# Fitting a helical minibinder to 7,8-dihydroneopterin aldolase

A surface that mixes greasy and charged groups poses a chemical problem: a binder has to cover the nonpolar parts without stranding polar groups away from water. This site on 7,8-dihydroneopterin aldolase, from Hyphomicrobiales, is such a surface, with tyrosines, a leucine and prolines set among acidic residues and arginines.

Target sequence: MSETGVILIEKLDIYAYHGFFSEEERLGQRFVLDLALETDLRPSSVSDALADTVNYGKVVGVVTEVFTTRRFNLLEAAARAVALAVLDGFPPVTRIEVTLRKPAPPIHATLASVGITLSFAREG

Starting binder, 70 residues: SKEEIKYIIEQLYALDKIIRENEEKIEYLRKNGKGGEERIRNIENQNAQLRKHMQKAFDILLELLEEEQQ

Predicted complex (target, then binder):
């Protein structure tokens, strides 16, 4: 008996140095993250107390720290690190979906972005 | 190379845009924020890091331009 909700963090801009190409590692680029955090929102929806919910401000802090203090060659590796850090740091989150995009990848093509989406659930 | 120079100019532009948007958020919070000091400090810290990235990118651009002169 629970009411599953989703906390959304959309279009989080982070400048970082992930990527396989040398210019990505040396020069960096803008990355855009969308996060969907599945959690039971009924307690906080009733209490109206910040302590009873997942604080998305603190989530952004954890995500930004992980994303900027480590460097990965592949988007899925960076996204996995973000997902696992959120699950570890915010126990009430039962599932997280991370979409990670490069709006300006160093490739010879006209496109809006390249990216990946990962979804992780707690092992039960 | 010319490709690397173009790439880093694009990154400098992207960094500047994020910094300017963050400054607008800070101004809004100062005018309208009740107890918004923590949020403002977090955004200021983000901008400080972005400015460090801009400086690094600018230094690399200068190196690339010198290489093109050779």
């Amino acid at each position: 008996m629970s009411e599953t909700g989703v906390i959304l963090i959309e279009k989080l801009d982070i400048y970082a140095y992930h990527g396989f190409f040398s210019e990505e590692e040396r020069l960096g680029q803008r990355f855009v993250l969308d996060l969907a955090l599945e959690t039971d929102l009924r307690p906080s929806s009733v209490s109206d107390a910040l302590a009873d919910t997942v604080n998305y401000g603190k989530v952004v802090g954890v995500v930004t720290e992980v994303f900027t203090t480590r460097r990965f060659n592949l988007l899925e590796a960076a996204a996995r690190a973000v997902a696992l850090a959120v699950l570890d740091g915010f126990p009430p989150v039962t599932r997280i979906e991370v979409t990670l995009r490069k709006p300006a990848p160093p490739i010879h093509a006209t496109l809006a972005s390249v990216g990946i989406t990962l979804s992780f659930a707690r092992e039960g | 190379s010319k490709e690397e120079i173009k790439y880093i100019i694009e990154q400098l532009y992207a960094l500047d845009k994020i910094i300017r948007e963050n400054e607008e958020k800070i101004e809004y919070l100062r005018k309208n924020g009740k107890g918004g000091e923590e949020r403002i400090r977090n955004i200021e810290n983000q901008n400080a890091q972005l400015r460090k990235h801009m400086q690094k990118a600018f230094d690399i651009l200068l190196e690339l331009l010198e290489e093109e002169q050779q």

All structures and binding changes described here are computed predictions, not measurements. Each variant makes one or more swaps in the reference, meaning the best design so far, and swaps always refer to binder residues.

## Around the target's Tyr15, Tyr17 and Leu27

Does the p.Gln11Asn/p.Ala57Leu variant gain or lose predicted affinity compared with the starting design?

Result: It gains predicted affinity and becomes the reference. The starting design cannot be placed reliably on the target. Now Asn11, in binder helix 1, rests against the target's Tyr15 and Gln29, while Leu57, in helix 2, meets target Leu27. A shorter amide and a larger nonpolar group may both help, but their contributions cannot be separated.

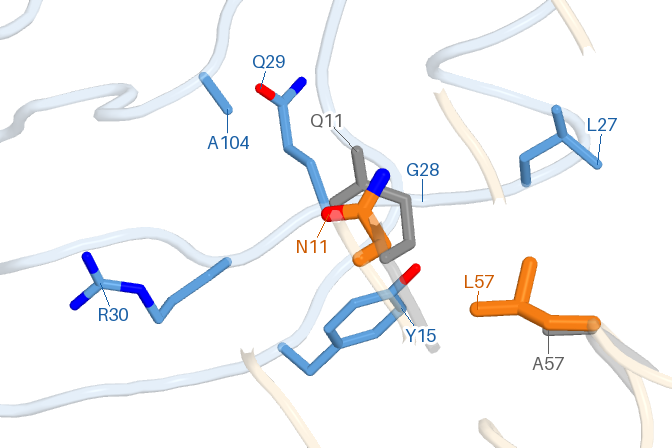
The p.Gln11Asn/p.Ala57Leu swaps, with old side chains gray, new ones orange, and target residues, including Tyr15, Leu27 and Gln29, blue. The close-ups each come from a single predicted structure, whose polar contacts are dashed; the text goes by what most predictions agree on, which may be fewer bonds.

Does p.His53Leu reduce the binder's modelled hold on the target?

Result: Yes, the predicted hold is reduced. His53, in helix 2, lies against the target's Tyr15 and Tyr17 and hydrogen-bonds to the latter. With leucine, no dependable binding arrangement emerges. Its side chain cannot form that bond, which may explain the loss, and histidine stays.

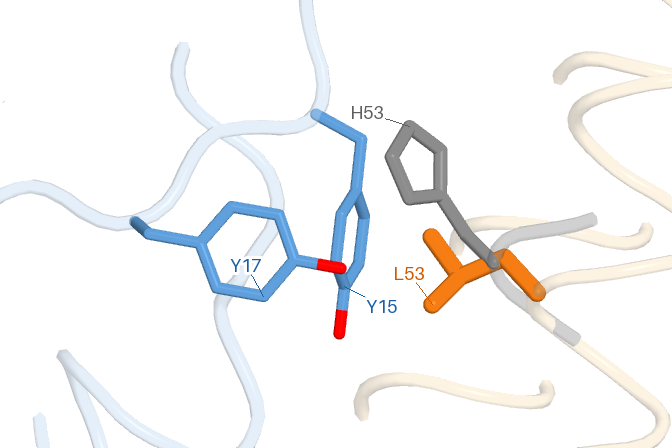
The p.His53Leu swap beside target Tyr15 and Tyr17.

Is p.Glu4Asp/p.Leu15Phe/p.Gln46Glu expected to improve binding, or is it a liability?

Result: It is a large predicted liability and is dropped. In the reference, Glu4 forms a salt bridge with target Arg26, Leu15 leans on target Tyr15, and Gln46 grazes target Asp13. The variant's placement is uncertain. Shorter reach, added bulk or charge repulsion could each be responsible.

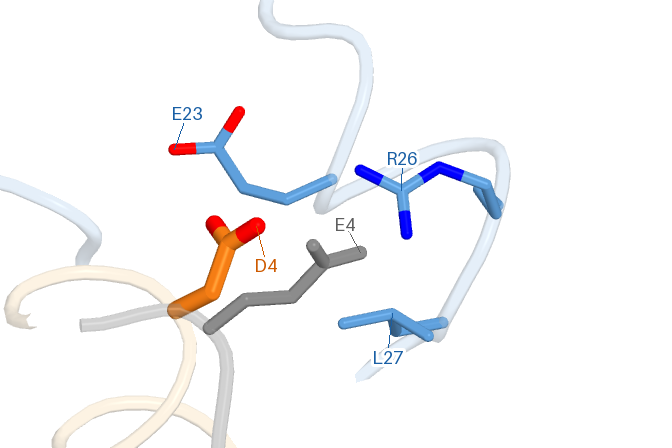
The p.Glu4Asp swap with target Glu23, Arg26 and Leu27.

Were the binder to carry p.His53Asp, how would it fare?

Result: It is predicted to fare better than the reference, and replaces it. Aspartate keeps histidine's contacts with target Tyr15 and Tyr17, including the hydrogen bond, and a carboxylate may be a better partner for the tyrosine hydroxyl. Elsewhere, binder Asn11 gains a hydrogen bond to the target's Gly28 backbone, while binder Glu21 comes near the similarly charged target Asp13.

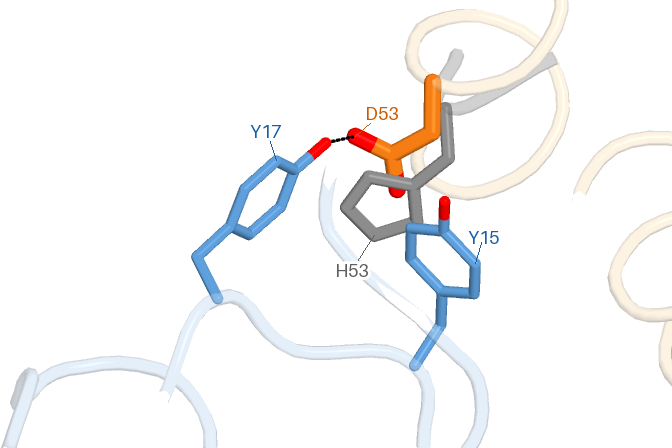
The p.His53Asp swap beside target Tyr15 and Tyr17.

## The target's helices and neighbouring residues

Does p.Glu4Lys/p.Ile18Val/p.Lys56Arg raise or lower computed affinity?

Result: Computed affinity falls sharply, so the reference stands. Before the swaps, Glu4 pairs with target Arg26, Lys56 hydrogen-bonds to that arginine's backbone, and Ile18 touches target Asp13 and Arg30. Afterwards, there is no reliable model of the complex. Lysine facing arginine is a plausible source of repulsion, though that swap is not isolated.

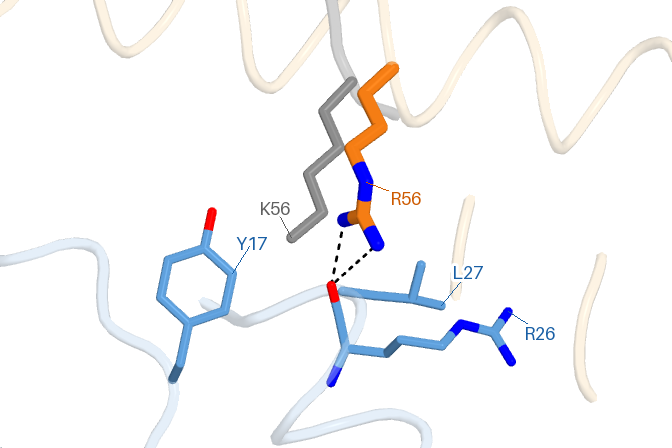
The p.Lys56Arg swap with target Tyr17, Arg26 and Leu27.

Does p.Glu4Leu/p.Leu15Val/p.Leu64Ala loosen the predicted hold?

Result: No, the predicted hold is about the same, and the swaps are not kept. Leu4 gives up the salt bridge to target Arg26 and only brushes target Leu27. Val15 still reaches target Tyr15, and position 64 has no lasting contact either way. New interactions of binder Ile60 and Glu63 with Arg26 may make up for the lost bridge.

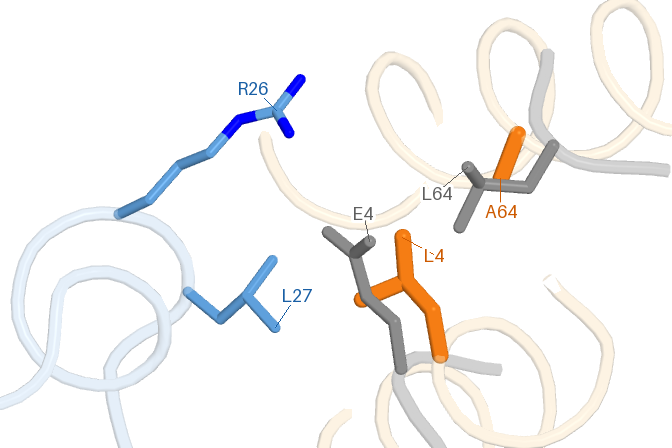
The p.Glu4Leu/p.Leu64Ala swaps with target Arg26 and Leu27.

Does p.Glu3Tyr/p.Asn42Phe/p.Gln49Arg help or hinder modelled binding?

Result: It improves modelled binding and is carried forward. None of the old residues engages the target consistently. Now Tyr3 skims target His108, while in helix 2 Phe42 covers target Gly61 and Arg49 lies against target Thr68. The larger side chains seem to widen the interface, although no single swap can take the credit.

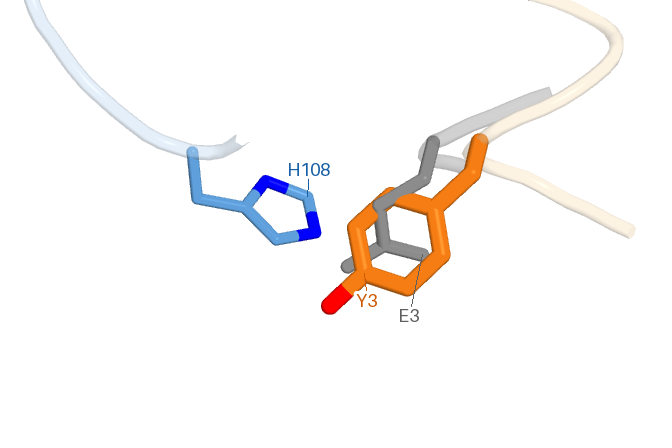
The p.Glu3Tyr swap near target His108.

How would a binder carrying p.Lys56Arg alone compare with the reference?

Result: It is predicted to be on par, so lysine stays. Light contact with target Tyr17 and Arg26 gives way to a hydrogen bond with the Arg26 backbone, without evident benefit. This suggests that the earlier loss involving this swap owed more to the changes at binder positions 4 or 18.

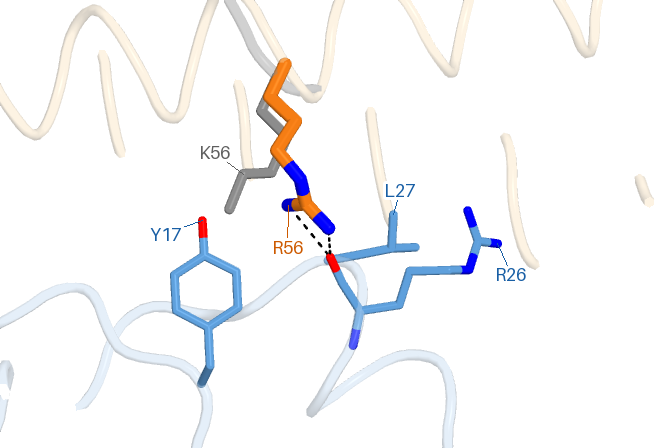
The p.Lys56Arg swap near target Tyr17, Arg26 and Leu27.

## The centre of the interface and the target's strands

Does the p.Ile8Phe variant gain or lose predicted affinity?

Result: It loses a great deal of predicted affinity and is set aside. Ile8, in helix 1, nestles against target Leu27, whereas phenylalanine makes only glancing contact. Both are hydrophobic, so shape is the likely issue. New contacts from binder Tyr7 to target Glu24 and Gln29 do not compensate.

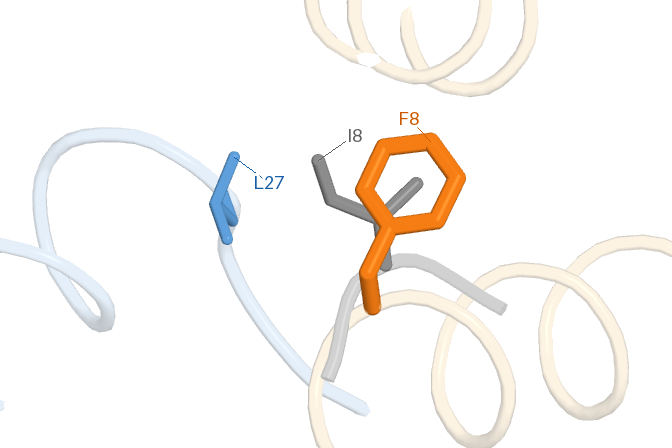
The p.Ile8Phe swap beside target Leu27.

Is p.Ile8Met/p.Asp53Pro expected to weaken the binder's grip?

Result: Yes, the predicted grip is much weaker, and neither swap is kept. Met8 still meets target Leu27. Pro53 retains contact with target Tyr15 but loses Tyr17, hydrogen bond included, and binder Asn11 trades the backbone of target Gly28 for that of Arg30. Proline also tends to disrupt helices, making it the likelier cause, though methionine may contribute.

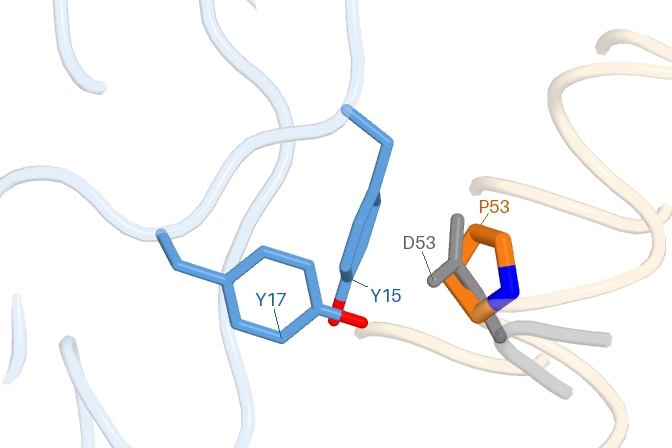
The p.Asp53Pro swap beside target Tyr15 and Tyr17.

Is p.Leu15Tyr an asset or a liability for computed binding?

Result: It is a severe computed liability, and leucine stays. The binder's Leu15 sits against the target's Tyr15, but with tyrosine in its place the binder finds no convincing position. Phenylalanine here was also part of a large loss, while valine was part of a neutral variant, so the space may be too tight for a ring.

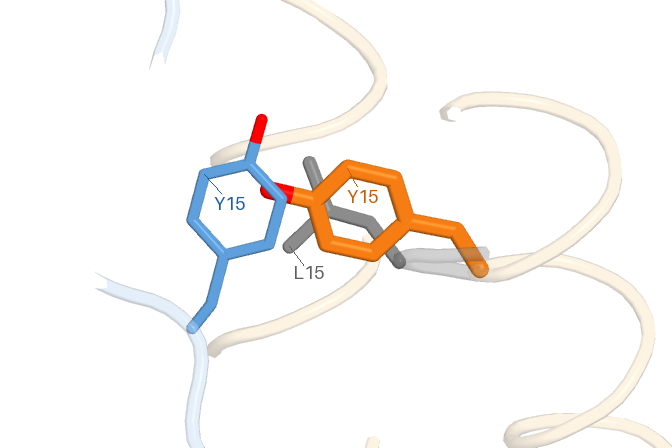
The binder's p.Leu15Tyr swap beside the target's Tyr15.

Were the binder to carry p.Ile18Met, how would it do against the target?

Result: It is predicted to do better and becomes the reference. Met18, in helix 1, preserves isoleucine's contacts with target Asp13 and Arg30 and also reaches Ile14. Its longer, flexible chain probably follows the strand surface more closely. The gain comes even though binder Asn11 loses its hydrogen bond to target Gly28.

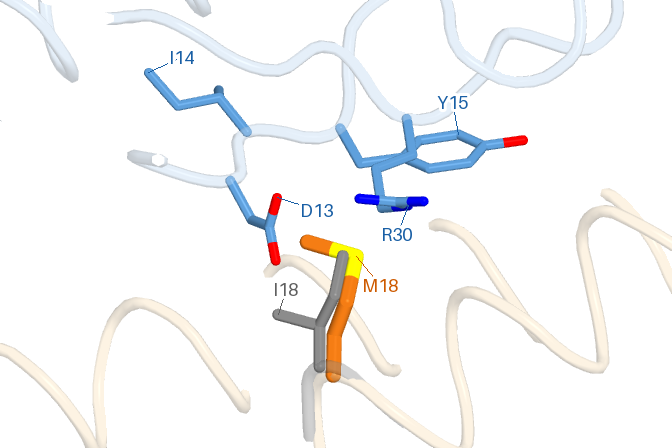
The p.Ile18Met swap with target Asp13, Ile14, Tyr15 and Arg30.

Does modelled affinity rise or fall with p.Glu10Tyr/p.Ala14Asp?

Result: Neither; modelled affinity is roughly conserved, and the reference is unchanged. Neither old residue has a stable partner, whereas Tyr10 meets target Ala104 and Asp14 forms a salt bridge with target Arg30. The contacts alone do not explain the lack of gain. The cost of stripping water from polar groups may offset them.

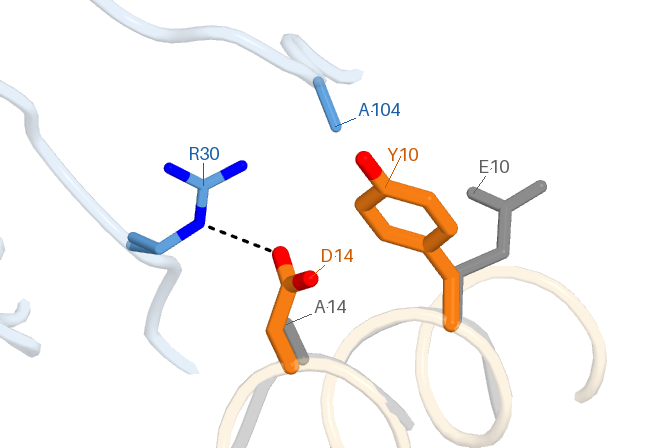
The p.Glu10Tyr/p.Ala14Asp swaps with target Arg30 and Ala104.

Does p.Met18Phe/p.Arg49Leu/p.Leu57Ile reduce how well the binder is predicted to hold on?

Result: Yes, the predicted hold is greatly reduced, and the variant is discarded. In the reference, Met18 lies across target Asp13, Ile14 and Arg30, Arg49 meets target Thr68, and Leu57 meets target Leu27. The variant yields no trustworthy complex. A rigid ring, a lost charge or altered branching could each disturb the fit.

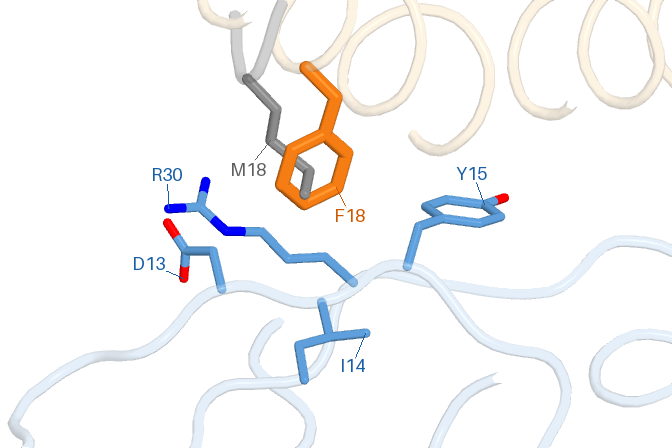
The p.Met18Phe swap with target Asp13, Ile14, Tyr15 and Arg30.

## Binder helix 1 and the target's Ala104 loop

Does p.Tyr7Arg/p.Leu15Val/p.Glu21Arg improve predicted binding, or is it a liability?

Result: Neither; it is about neutral in the prediction and is not adopted. Arg7 keeps tyrosine's contacts with target Leu27 and Pro106, loses Glu23, and hydrogen-bonds to the backbone of Ala104 instead of Gly28. Val15 still touches target Tyr15. Arg21 turns a like-charge encounter with target Asp13 into a salt bridge, yet the combination brings no net benefit.

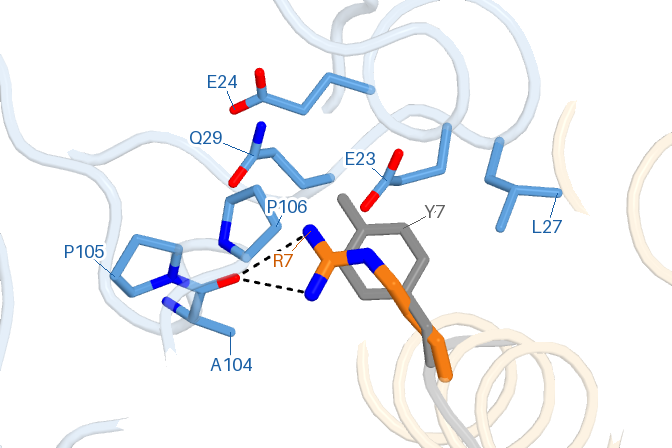
The p.Tyr7Arg swap with target residues including Glu23, Leu27, Ala104 and Pro106.

How would the binder fare with p.Tyr7Arg by itself?

Result: It is expected to be on par with the reference, which stays. Arg7 bonds to the target's Ala104 backbone and still touches Pro106, but gives up Glu23, Leu27 and Gly28. Binder Asn11 gains hydrogen bonds to target Tyr15 and Gly28. This looks like an even trade of packing for polar contacts.

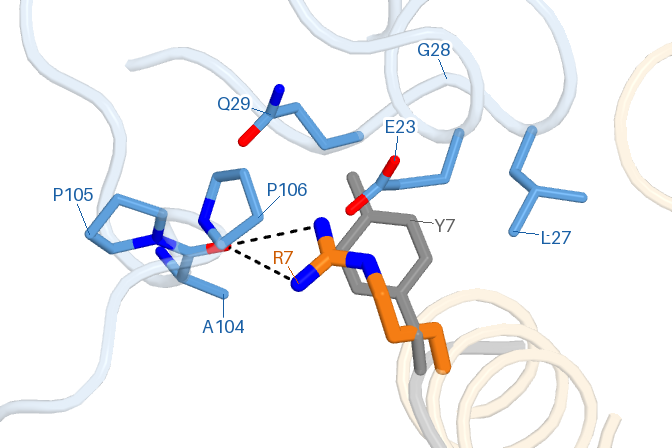
The p.Tyr7Arg swap with target residues including Leu27, Gly28, Ala104 and Pro106.

Does the p.Arg20Ala variant gain or lose computed affinity?

Result: Neither; computed affinity is essentially conserved, and the swap is not retained. Neither side chain makes lasting contact with the target, which probably explains the tolerance. Shifts elsewhere, including a restored bond from binder Asn11 to target Gly28, make no evident difference.

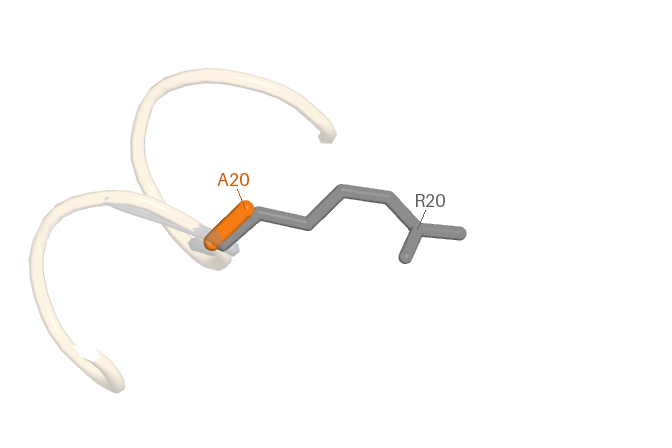
The p.Arg20Ala swap, with no target residue near enough to show.

Does p.Tyr3Glu/p.Glu4Leu/p.Tyr7Arg weaken the modelled hold?

Result: No, the modelled hold is little affected, and the reference remains. Glu3 loses tyrosine's packing against target Pro106 and His108 and its backbone hydrogen bonds to Pro106 and Ile107. Leu4 exchanges the bridge to target Arg26 for contact with Leu27, and Arg7 again bonds to target Ala104. These contacts, with new hydrogen bonds from binder Asn11, may balance the losses.

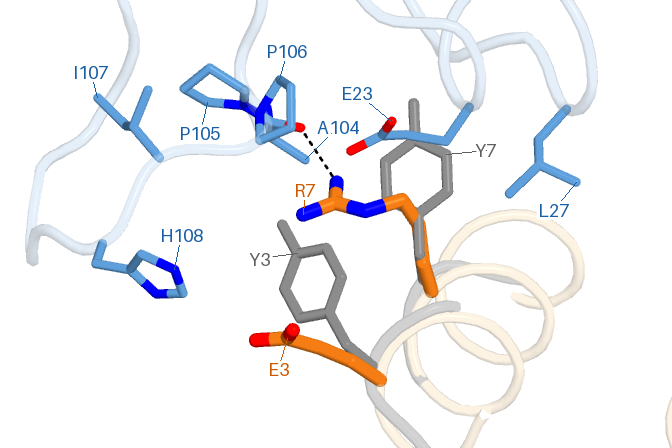
The p.Tyr3Glu/p.Tyr7Arg swaps with target residues including Ala104, Pro106, Ile107 and His108.

Is p.Glu4Leu/p.Tyr7Arg/p.Ala14Asp predicted to improve binding or to impair it?

Result: It improves predicted binding and becomes the reference. Leu4 replaces the salt bridge with faint contacts to target Glu23, Arg26 and Leu27. Arg7 trades tyrosine's contacts for a bond to the target's Ala104 backbone, and Asp14 pairs with target Arg30 where alanine had no steady partner. Binder Tyr3 and Asn11 gain hydrogen bonds to target Glu23 and Tyr15, respectively. Each swap has appeared in a neutral variant, so the benefit seems to depend on the combination.

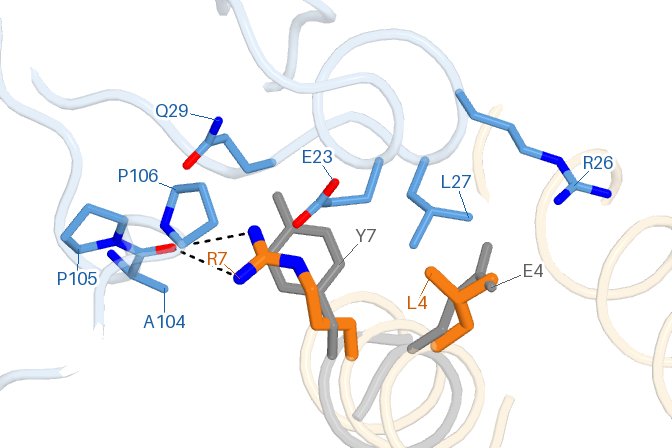
The p.Glu4Leu/p.Tyr7Arg swaps with target residues including Glu23, Arg26, Leu27 and Ala104.

## The interface as a whole

This last reference is the best design overall, with a confidently modelled interface and far better predicted binding than the start. It carries p.Glu3Tyr/p.Glu4Leu/p.Tyr7Arg/p.Gln11Asn/p.Ala14Asp/p.Ile18Met/p.Asn42Phe/p.Gln49Arg/p.His53Asp/p.Ala57Leu.

Final sequence: SKYLIKRIIENLYDLDKMIRENEEKIEYLRKNGKGGEERIRFIENQNARLRKDMQKLFDILLELLEEEQQ

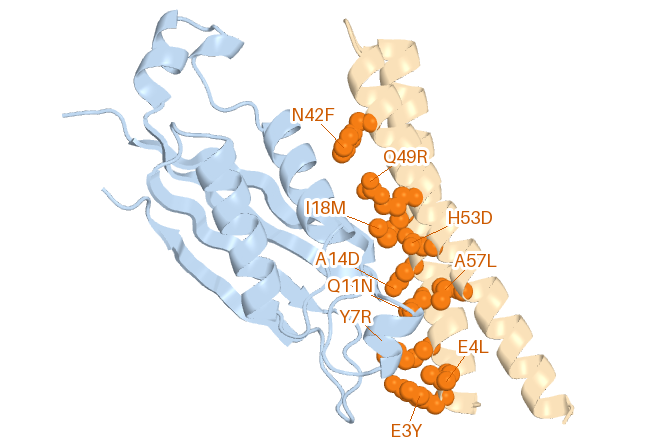
The final complex, with the target pale blue, the binder pale orange, and side chains that differ from the start as orange spheres.

The predictions favor a core of nonpolar, nonaromatic binder side chains: Ile8, Leu57 and Ile60 around target Leu27, Leu15 against target Tyr15, and a flexible Met18 across target Asp13, Ile14 and Arg30. The target's tyrosines are also suited by compact polar partners, with binder Asn11 hydrogen-bonding to Tyr15 and binder Asp53 to Tyr17.

Around that core, the favored design sets binder Tyr3 against target Glu23, Arg7 against the target's Ala104 backbone, Phe42 against target Val60 and Gly61, and Arg49 against target Thr68. Binder Asp14 and Glu63 answer the target's Arg30 and Arg26. The swaps in this outer region gain only in groups, so their individual worth is less certain.

The predictions argue most clearly against aromatic rings at binder positions 8 and 15, and against a side chain at 53 that cannot hydrogen-bond to target Tyr17. They favor preserving that close central fit and judging outer contacts in combination, since an added salt bridge or hydrogen bond often leaves computed binding about where it was.